# Fitting a nanobody to a strand of a putative pterin-4-alpha-carbinolamine dehydratase

An aspartate on a strand of the target, a putative pterin-4-alpha-carbinolamine dehydratase, lies where the CDR2 and CDR3 loops of the starting nanobody meet. CDR3 runs along that strand, while CDR2 reaches across to a neighbouring helix. All structures and outcomes here are computed, and none has been tested in the laboratory.

Target sequence: MTGLNNEKCEACRRDSPSVTEAEVAELKPQIPDWGLTDENGIPKLNRVFKFKDFQLAMDFTNRLGELAEEQGHHPRLITEWGRVQVTWWTHKIRNLHRNDFVMAAKSDQIFENIPQE

Starting nanobody: EVQLVESGGGLVQPGGSLRLSCAASGRILSTYGMAWYRQAPGKGRELVAGIVITGYTAYADSVKGRFTISRDNAKNTLYLQMNSLRPEDTAVYYCVAGNRTIDGDGEVSVGDIAYWGQGTLVTVSS

Structure prediction before any mutation:
Amino acid sequence: MTGLNNEKCEACRRDSPSVTEAEVAELKPQIPDWGLTDENGIPKLNRVFKFKDFQLAMDFTNRLGELAEEQGHHPRLITEWGRVQVTWWTHKIRNLHRNDFVMAAKSDQIFENIPQE
Amino acid sequence: EVQLVESGGGLVQPGGSLRLSCAASGRILSTYGMAWYRQAPGKGRELVAGIVITGYTAYADSVKGRFTISRDNAKNTLYLQMNSLRPEDTAVYYCVAGNRTIDGDGEVSVGDIAYWGQGTLVTVSS
């Protein structure tokens, strides 16, 4: 399924359905570097991105921030020297929505566009 | 209080099958990721299989293709179907609930393991 990173986030309401197990099985292989993390009843997508220094980590964080504002969907970001931990889930439903997989794919694309040399 | 009770262990010949069950109390299966661990005599505990809340699964290399983790949330029960059993599978099998991660490499993290069952013995012997 190419193009998940080109998909726009859709509006999500409190009663929007979460992803089903079948949908996760279909979507997860499209973002293979992301883990599925259960945090006290809330499933989340998580990936740690590594960088050679803090400045590149901050640059990535800021680009993700711009993406989040553009799409109206926001992650948890933990930025440290040489690493950014990015976590996507949908707060309104306390679960995963397709948007989270879309945003994970876009996060990967941003990472690929940051020069590491 | 969380209670996890394993059952279905026993003596089986090589090549045989067993299905382990884990009865969980409360909302454990909807709150936590689940896993099966085993401990062979004289060895440490090792991961066998894990399942996150969304139903995604991962397996230790030694059991891939032979074992299947599954769950029934309506019955609050976790299962391990074990096929093509080998003497090396002899161990006490534990049902485990806790915050669970299956990372991009398919490895199951044991980060915050909250609760363990008492175990059920599986013996694979002629």

Numbering is sequential along each chain and follows no antibody scheme. Substitutions are always in the binder, and each mutant is compared with the reference, the best design so far.

## The strand and its flanking loops

What does isoleucine in place of Arg100, in CDR3, do?

Prediction: The mutant ranks better and becomes the reference. Either residue makes a backbone-to-backbone hydrogen bond with target Asp38, and binder Thr31 loses its backbone bond to target Gly41. These contacts do not explain the gain.

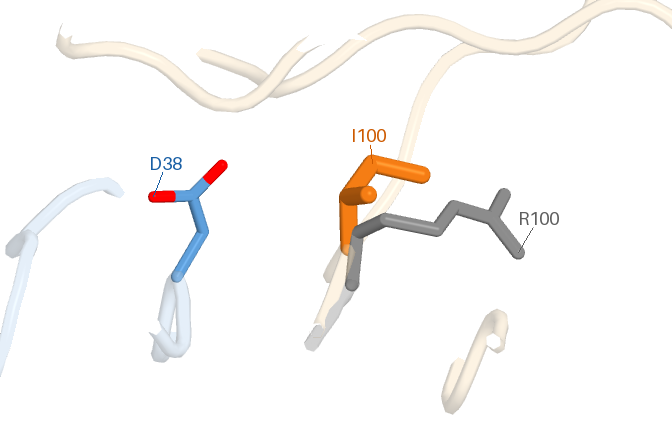
Isoleucine in place of Arg100 beside target Asp38, with the old side chain gray, the new one orange and target residues blue. Dashes in these pictures mark polar contacts in a single prediction; some don't hold up in repeat predictions, and the text doesn't count them.

How does the design fare with aspartate in place of Gly33, in CDR1, and methionine in place of Ile100?

Prediction: It ranks far worse, with no reliable placement on the target. In the reference, Gly33 grazes target Asp38 and Ile100 bonds to that residue's backbone. A new aspartate might crowd and repel the target's, though the methionine could also contribute.

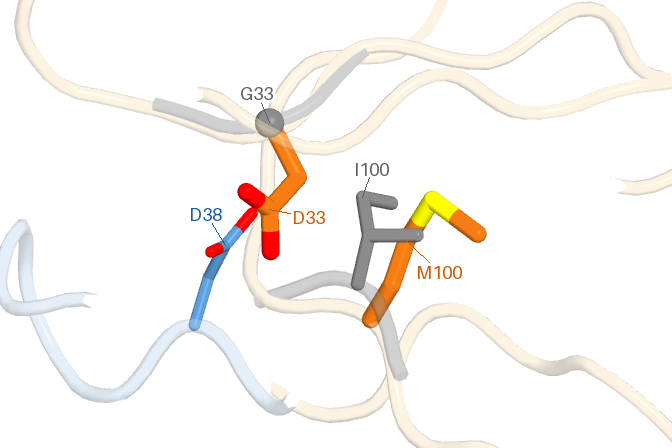
Methionine in place of Ile100 and aspartate in place of Gly33, overlaid on the reference pose near target Asp38.

What about asparagine in place of Gly33, with alanine in place of Gly104 in CDR3?

Prediction: The pair is strongly deleterious, leaving the binding mode uncertain. Both glycines lie lightly against the target, Gly104 along target residues Pro32 to Gly35. Adding side chains may cost space or disfavor backbone shapes that glycine adopts easily.

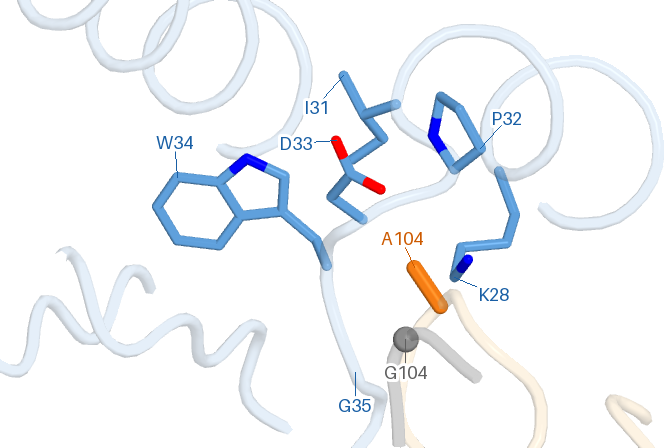
Alanine in place of Gly104, overlaid on the reference pose near target Pro32, Asp33, Trp34 and Gly35.

## Between the helix and the strand

What follows from proline in place of Tyr56 in CDR2, lysine in place of Ile100 and tryptophan in place of Ile102 in CDR3?

Prediction: This mutant ranks far worse and yields no trustworthy complex. The reference rests Tyr56 on target Lys28 and Leu36, while Ile100 and Ile102 bond to the backbone of target Asp38 and Leu36. Losing the aromatic ring, restricting the backbone with proline or adding tryptophan's bulk could each matter.

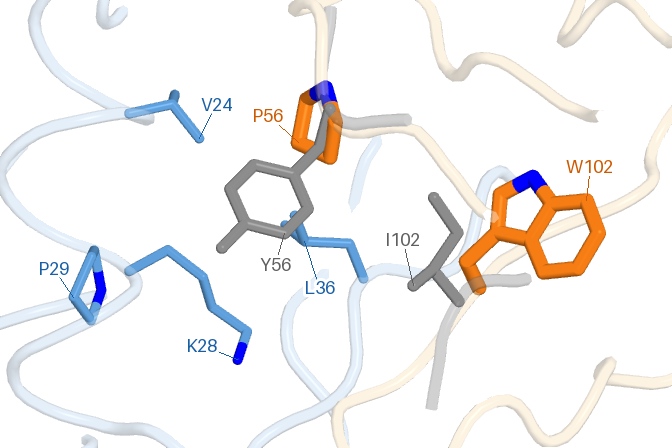
Proline in place of Tyr56 and tryptophan in place of Ile102, overlaid on the reference pose near target Val24, Lys28 and Leu36.

How does CDR2 respond to alanine in place of Val52, leucine in place of Thr54 and isoleucine in place of Tyr56?

Prediction: The modelled interaction gets much weaker. Val52 sits against target Leu36 and Asp38, but alanine only brushes the latter. Ile56 meets target Val24 instead of Lys28 and Leu36, and binder Asn99 loses a hydrogen bond to target Asn40. Leu54 keeps threonine's contacts with target Val24 and Pro43 and adds Leu96. Thinner coverage of the strand is a plausible cause.

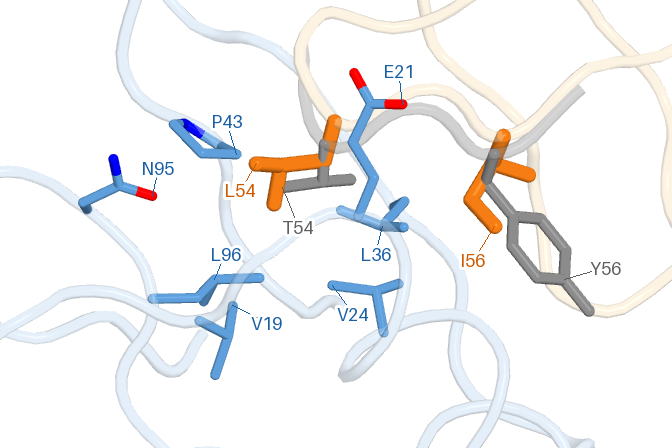
Leucine in place of Thr54 and isoleucine in place of Tyr56, near target Val24, Leu36, Pro43 and Leu96.

What happens with tyrosine in place of both Ile53, in CDR2, and Ile100?

Prediction: The combination is very harmful, and its position on the target is unresolved. In the reference, Ile53 hydrogen-bonds through its backbone to target Asp38 and nestles against target Asp38, Gly41 and Pro43. An aromatic ring may not fit there, although the effect of Tyr100 cannot be separated.

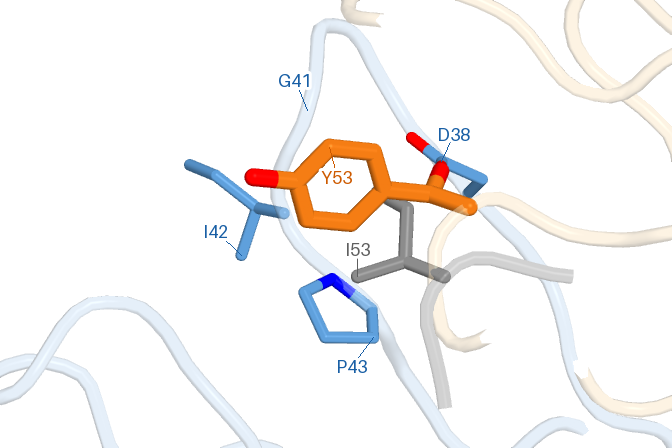
Tyrosine in place of Ile53, near target Asp38, Gly41, Ile42 and Pro43.

Where does a mutant rank with leucine in place of Thr54 and glycine in place of Asp105, in CDR3?

Prediction: It ranks better, and both substitutions enter the reference. Leu54 again adds target Leu96 to its contacts with target Val24 and Pro43, a nonpolar patch that plausibly suits leucine better than threonine. Position 105 has no persistent target contact before or after, but glycine could help through loop shape or charge, so the credit stays with the pair.

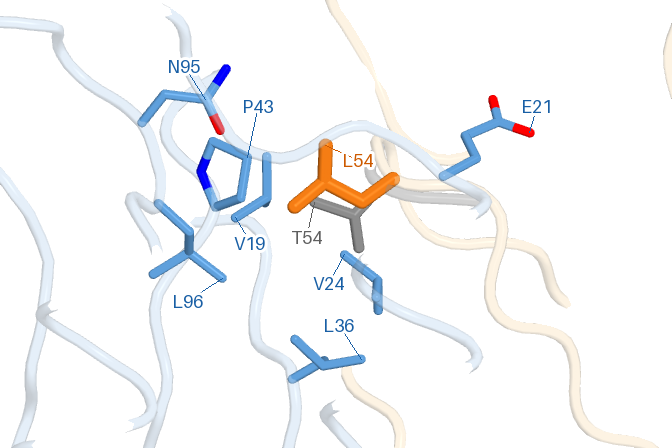
Leucine in place of Thr54, near target Val24, Pro43 and Leu96.

What is the effect of arginine in place of Tyr56?

Prediction: The modelled interaction gets weaker. Arginine retains tyrosine's contacts with target Lys28 and Leu36 and also reaches target Val24. However, it brings a positive charge close to the lysine's, and that repulsion probably outweighs the extra packing.

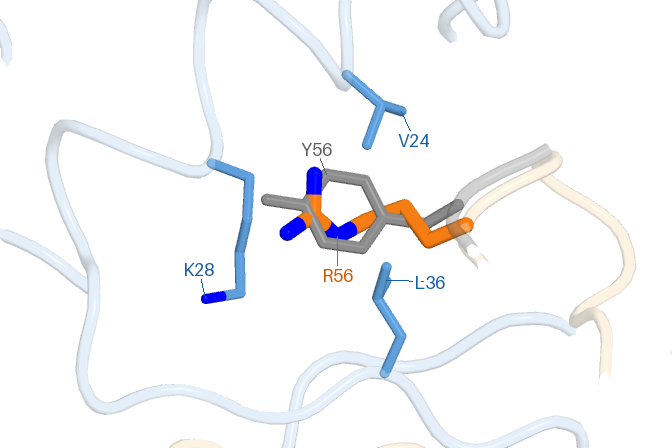
Arginine in place of Tyr56, near target Val24, Lys28 and Leu36.

How do valine in place of Ile53 and asparagine in place of Gly104 fare together?

Prediction: They rank far worse. The shorter valine keeps its backbone bond and packing with target Asp38 but loses target Gly41 and Pro43. Asn104 settles against target Asp33, on a stretch that glycine only skims. Lost packing, a disturbed CDR3 or both may be responsible.

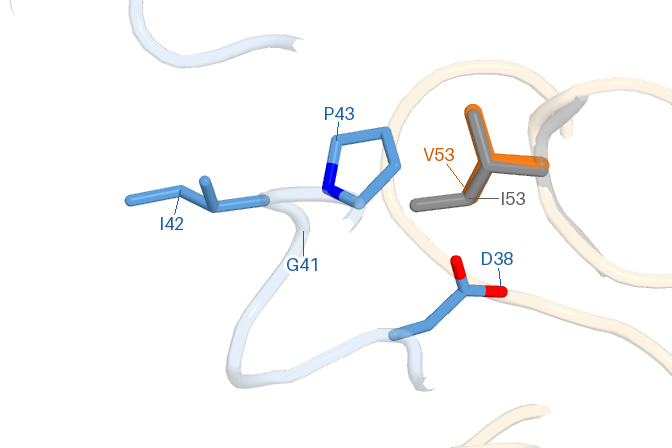
Valine in place of Ile53, near target Asp38, Gly41, Ile42 and Pro43.

## Along the strand to the turn

What comes of arginine in place of Val52 and lysine in place of Ile102?

Prediction: This pair is highly deleterious, and no dependable complex emerges. Val52 covers target Leu36 and Asp38 in the reference, and Ile102 pairs with the backbone of target Leu36. Arginine might seem a natural partner for aspartate, but long, charged side chains may be hard to accommodate so near the strand.

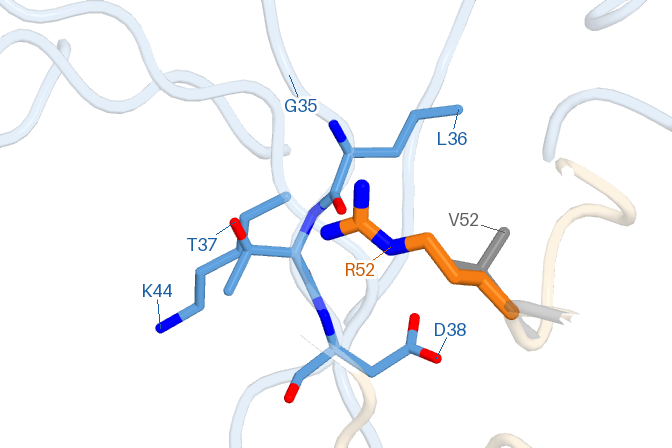
Arginine in place of Val52, overlaid on the reference pose near target Leu36, Thr37, Asp38 and Lys44.

What changes with arginine in place of Thr31 in CDR1, plus tyrosine in place of Asn99 and threonine in place of Ser109 in CDR3?

Prediction: The set is beneficial, and all three are carried forward. Asn99 lies against target Asp38 and Glu39 and hydrogen-bonds to target Asn40. Tyrosine gives up that bonding and spreads over target Asp38, Asn40 and Gly41. Arg31 loses threonine's faint touch on target Gly41, and position 109 has no lasting contact either way. The ring's broad surface may explain the gain, but no mutant isolates it.

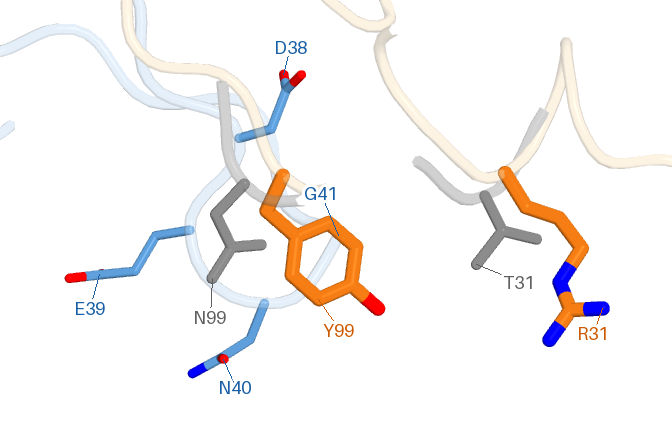
Tyrosine in place of Asn99 and arginine in place of Thr31, with target Asp38, Glu39, Asn40 and Gly41.

How does aspartate in place of Gly104 compare?

Prediction: It ranks worse. Glycine's light contact with target Pro32 to Gly35 gives way to packing against target Arg47 and a hydrogen bond to the backbone of target Val48. These contacts look attractive, so the cost may lie in loop shape. A preference for glycine would also fit the alanine and asparagine mutants.

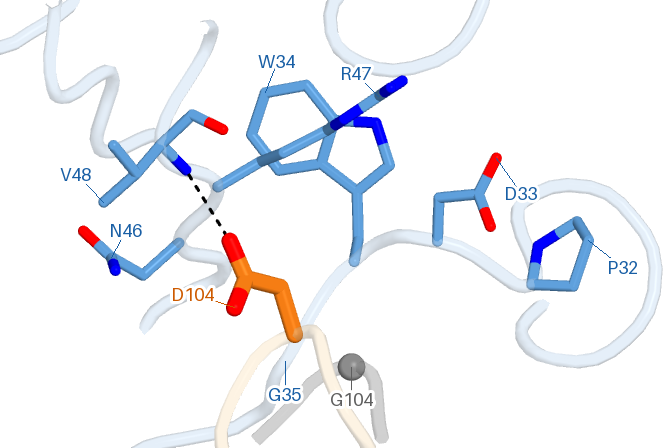
Aspartate in place of Gly104, near target Pro32 to Gly35, Arg47 and Val48.

## The nonpolar patch and its neighbours

What does phenylalanine in place of Leu54 bring?

Prediction: The modelled interaction becomes much weaker. The ring keeps target Val24, Pro43 and Leu96 and adds target Val19, while binder Thr101 gains a hydrogen bond to the backbone of target Asp38. Yet binder Val52 and Ile53 both lose their packing against that aspartate, and Ile53 loses its backbone bond to it. The larger side chain seems to lever CDR2 away from the strand.

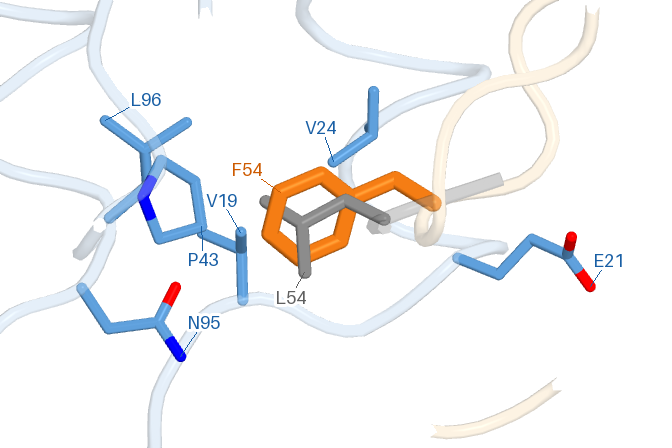
Phenylalanine in place of Leu54, near target Val19, Val24, Pro43 and Leu96.

What results from proline in place of Gly33, isoleucine in place of Leu54 and leucine in place of Ile100?

Prediction: The mutant ranks far worse and cannot be placed with confidence. Proline may distort CDR1 beside target Asp38, and isoleucine's different branching may fit the nonpolar patch less well. Every mutant that replaces Gly33 fares badly, but each carries other substitutions too.

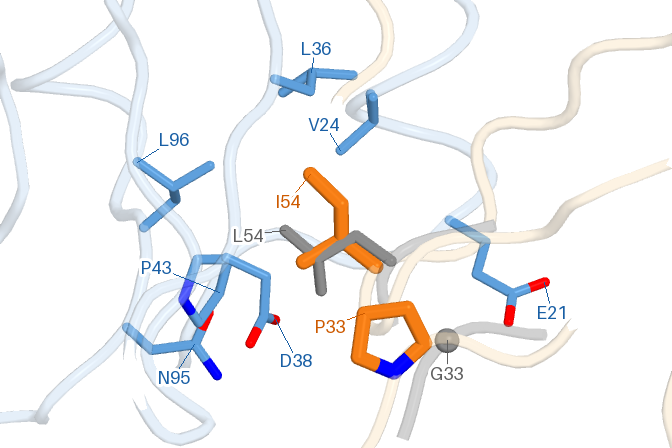
Isoleucine in place of Leu54 and proline in place of Gly33, overlaid on the reference pose near target Val24, Asp38, Pro43 and Leu96.

And serine in place of Gly55, in CDR2?

Prediction: This substitution is very harmful, leaving no credible binding mode. Gly55 only brushes target Glu21, the salt-bridge partner of binder Arg71. So slight a contact does not explain the result, and the loop may need glycine to make its turn.

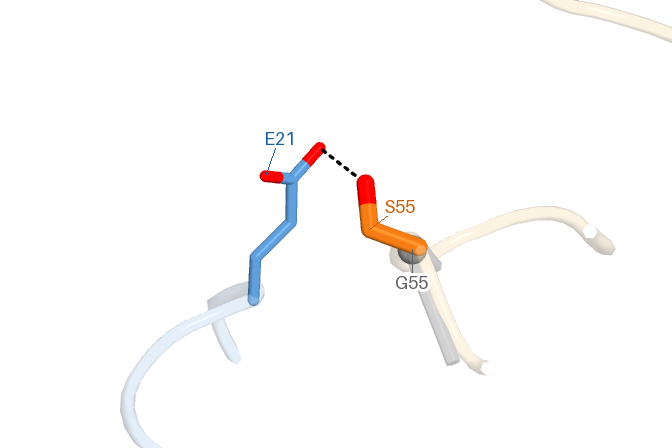
Serine in place of Gly55, overlaid on the reference pose near target Glu21.

What difference does valine in place of Ile100 make?

Prediction: It is about neutral, and the reference keeps isoleucine. The backbone hydrogen bond with target Asp38 persists, as expected for a contact that does not directly use the side chain.

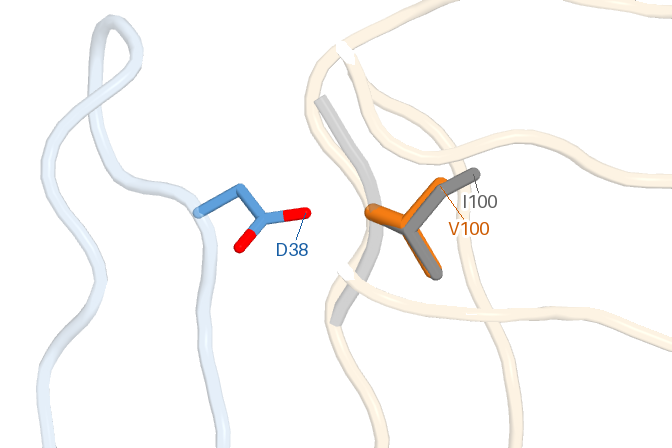
Valine in place of Ile100, beside target Asp38.

## The whole interface

The best design carries Arg31, Leu54, Tyr99, Ile100, Gly105 and Thr109. It ranks far better than the starting nanobody, and its interface is predicted with confidence.

Final nanobody: EVQLVESGGGLVQPGGSLRLSCAASGRILSRYGMAWYRQAPGKGRELVAGIVILGYTAYADSVKGRFTISRDNAKNTLYLQMNSLRPEDTAVYYCVAGYITIDGGGEVTVGDIAYWGQGTLVTVSS

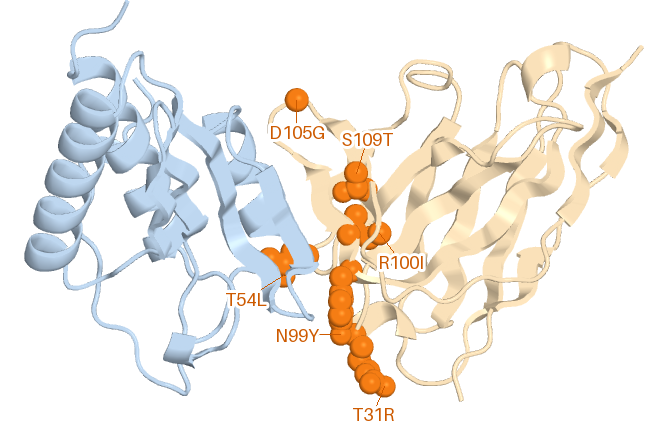
The final complex, with the target pale blue, the binder pale orange and side chains that differ from the start as orange spheres.

The predictions favor a binder that pairs with the target's strand and surrounds its Asp38. In CDR3, positions 100 and 102 bond backbone to backbone with target Asp38 and Leu36, and Thr101 hydrogen-bonds to target Thr37. Isoleucine or valine suits position 100. Tyrosine at 99 covers the adjoining turn, although its support comes from a combined mutant.

In CDR2, they favor closely fitting nonpolar side chains: Val52 and Ile53 against target Asp38, and leucine at 54 on target Val24, Pro43 and Leu96. The uncharged aromatic Tyr56 suits target Lys28 and Leu36, while the binder's framework Arg71 supplies a positive charge for target Glu21.

They disfavor phenylalanine's bulk at binder position 54, a positive charge at 56 and the loss of Gly55 or Gly104, with less direct evidence for keeping Gly33. Added contacts appear to be a poor trade whenever they loosen the modelled hold on target Asp38.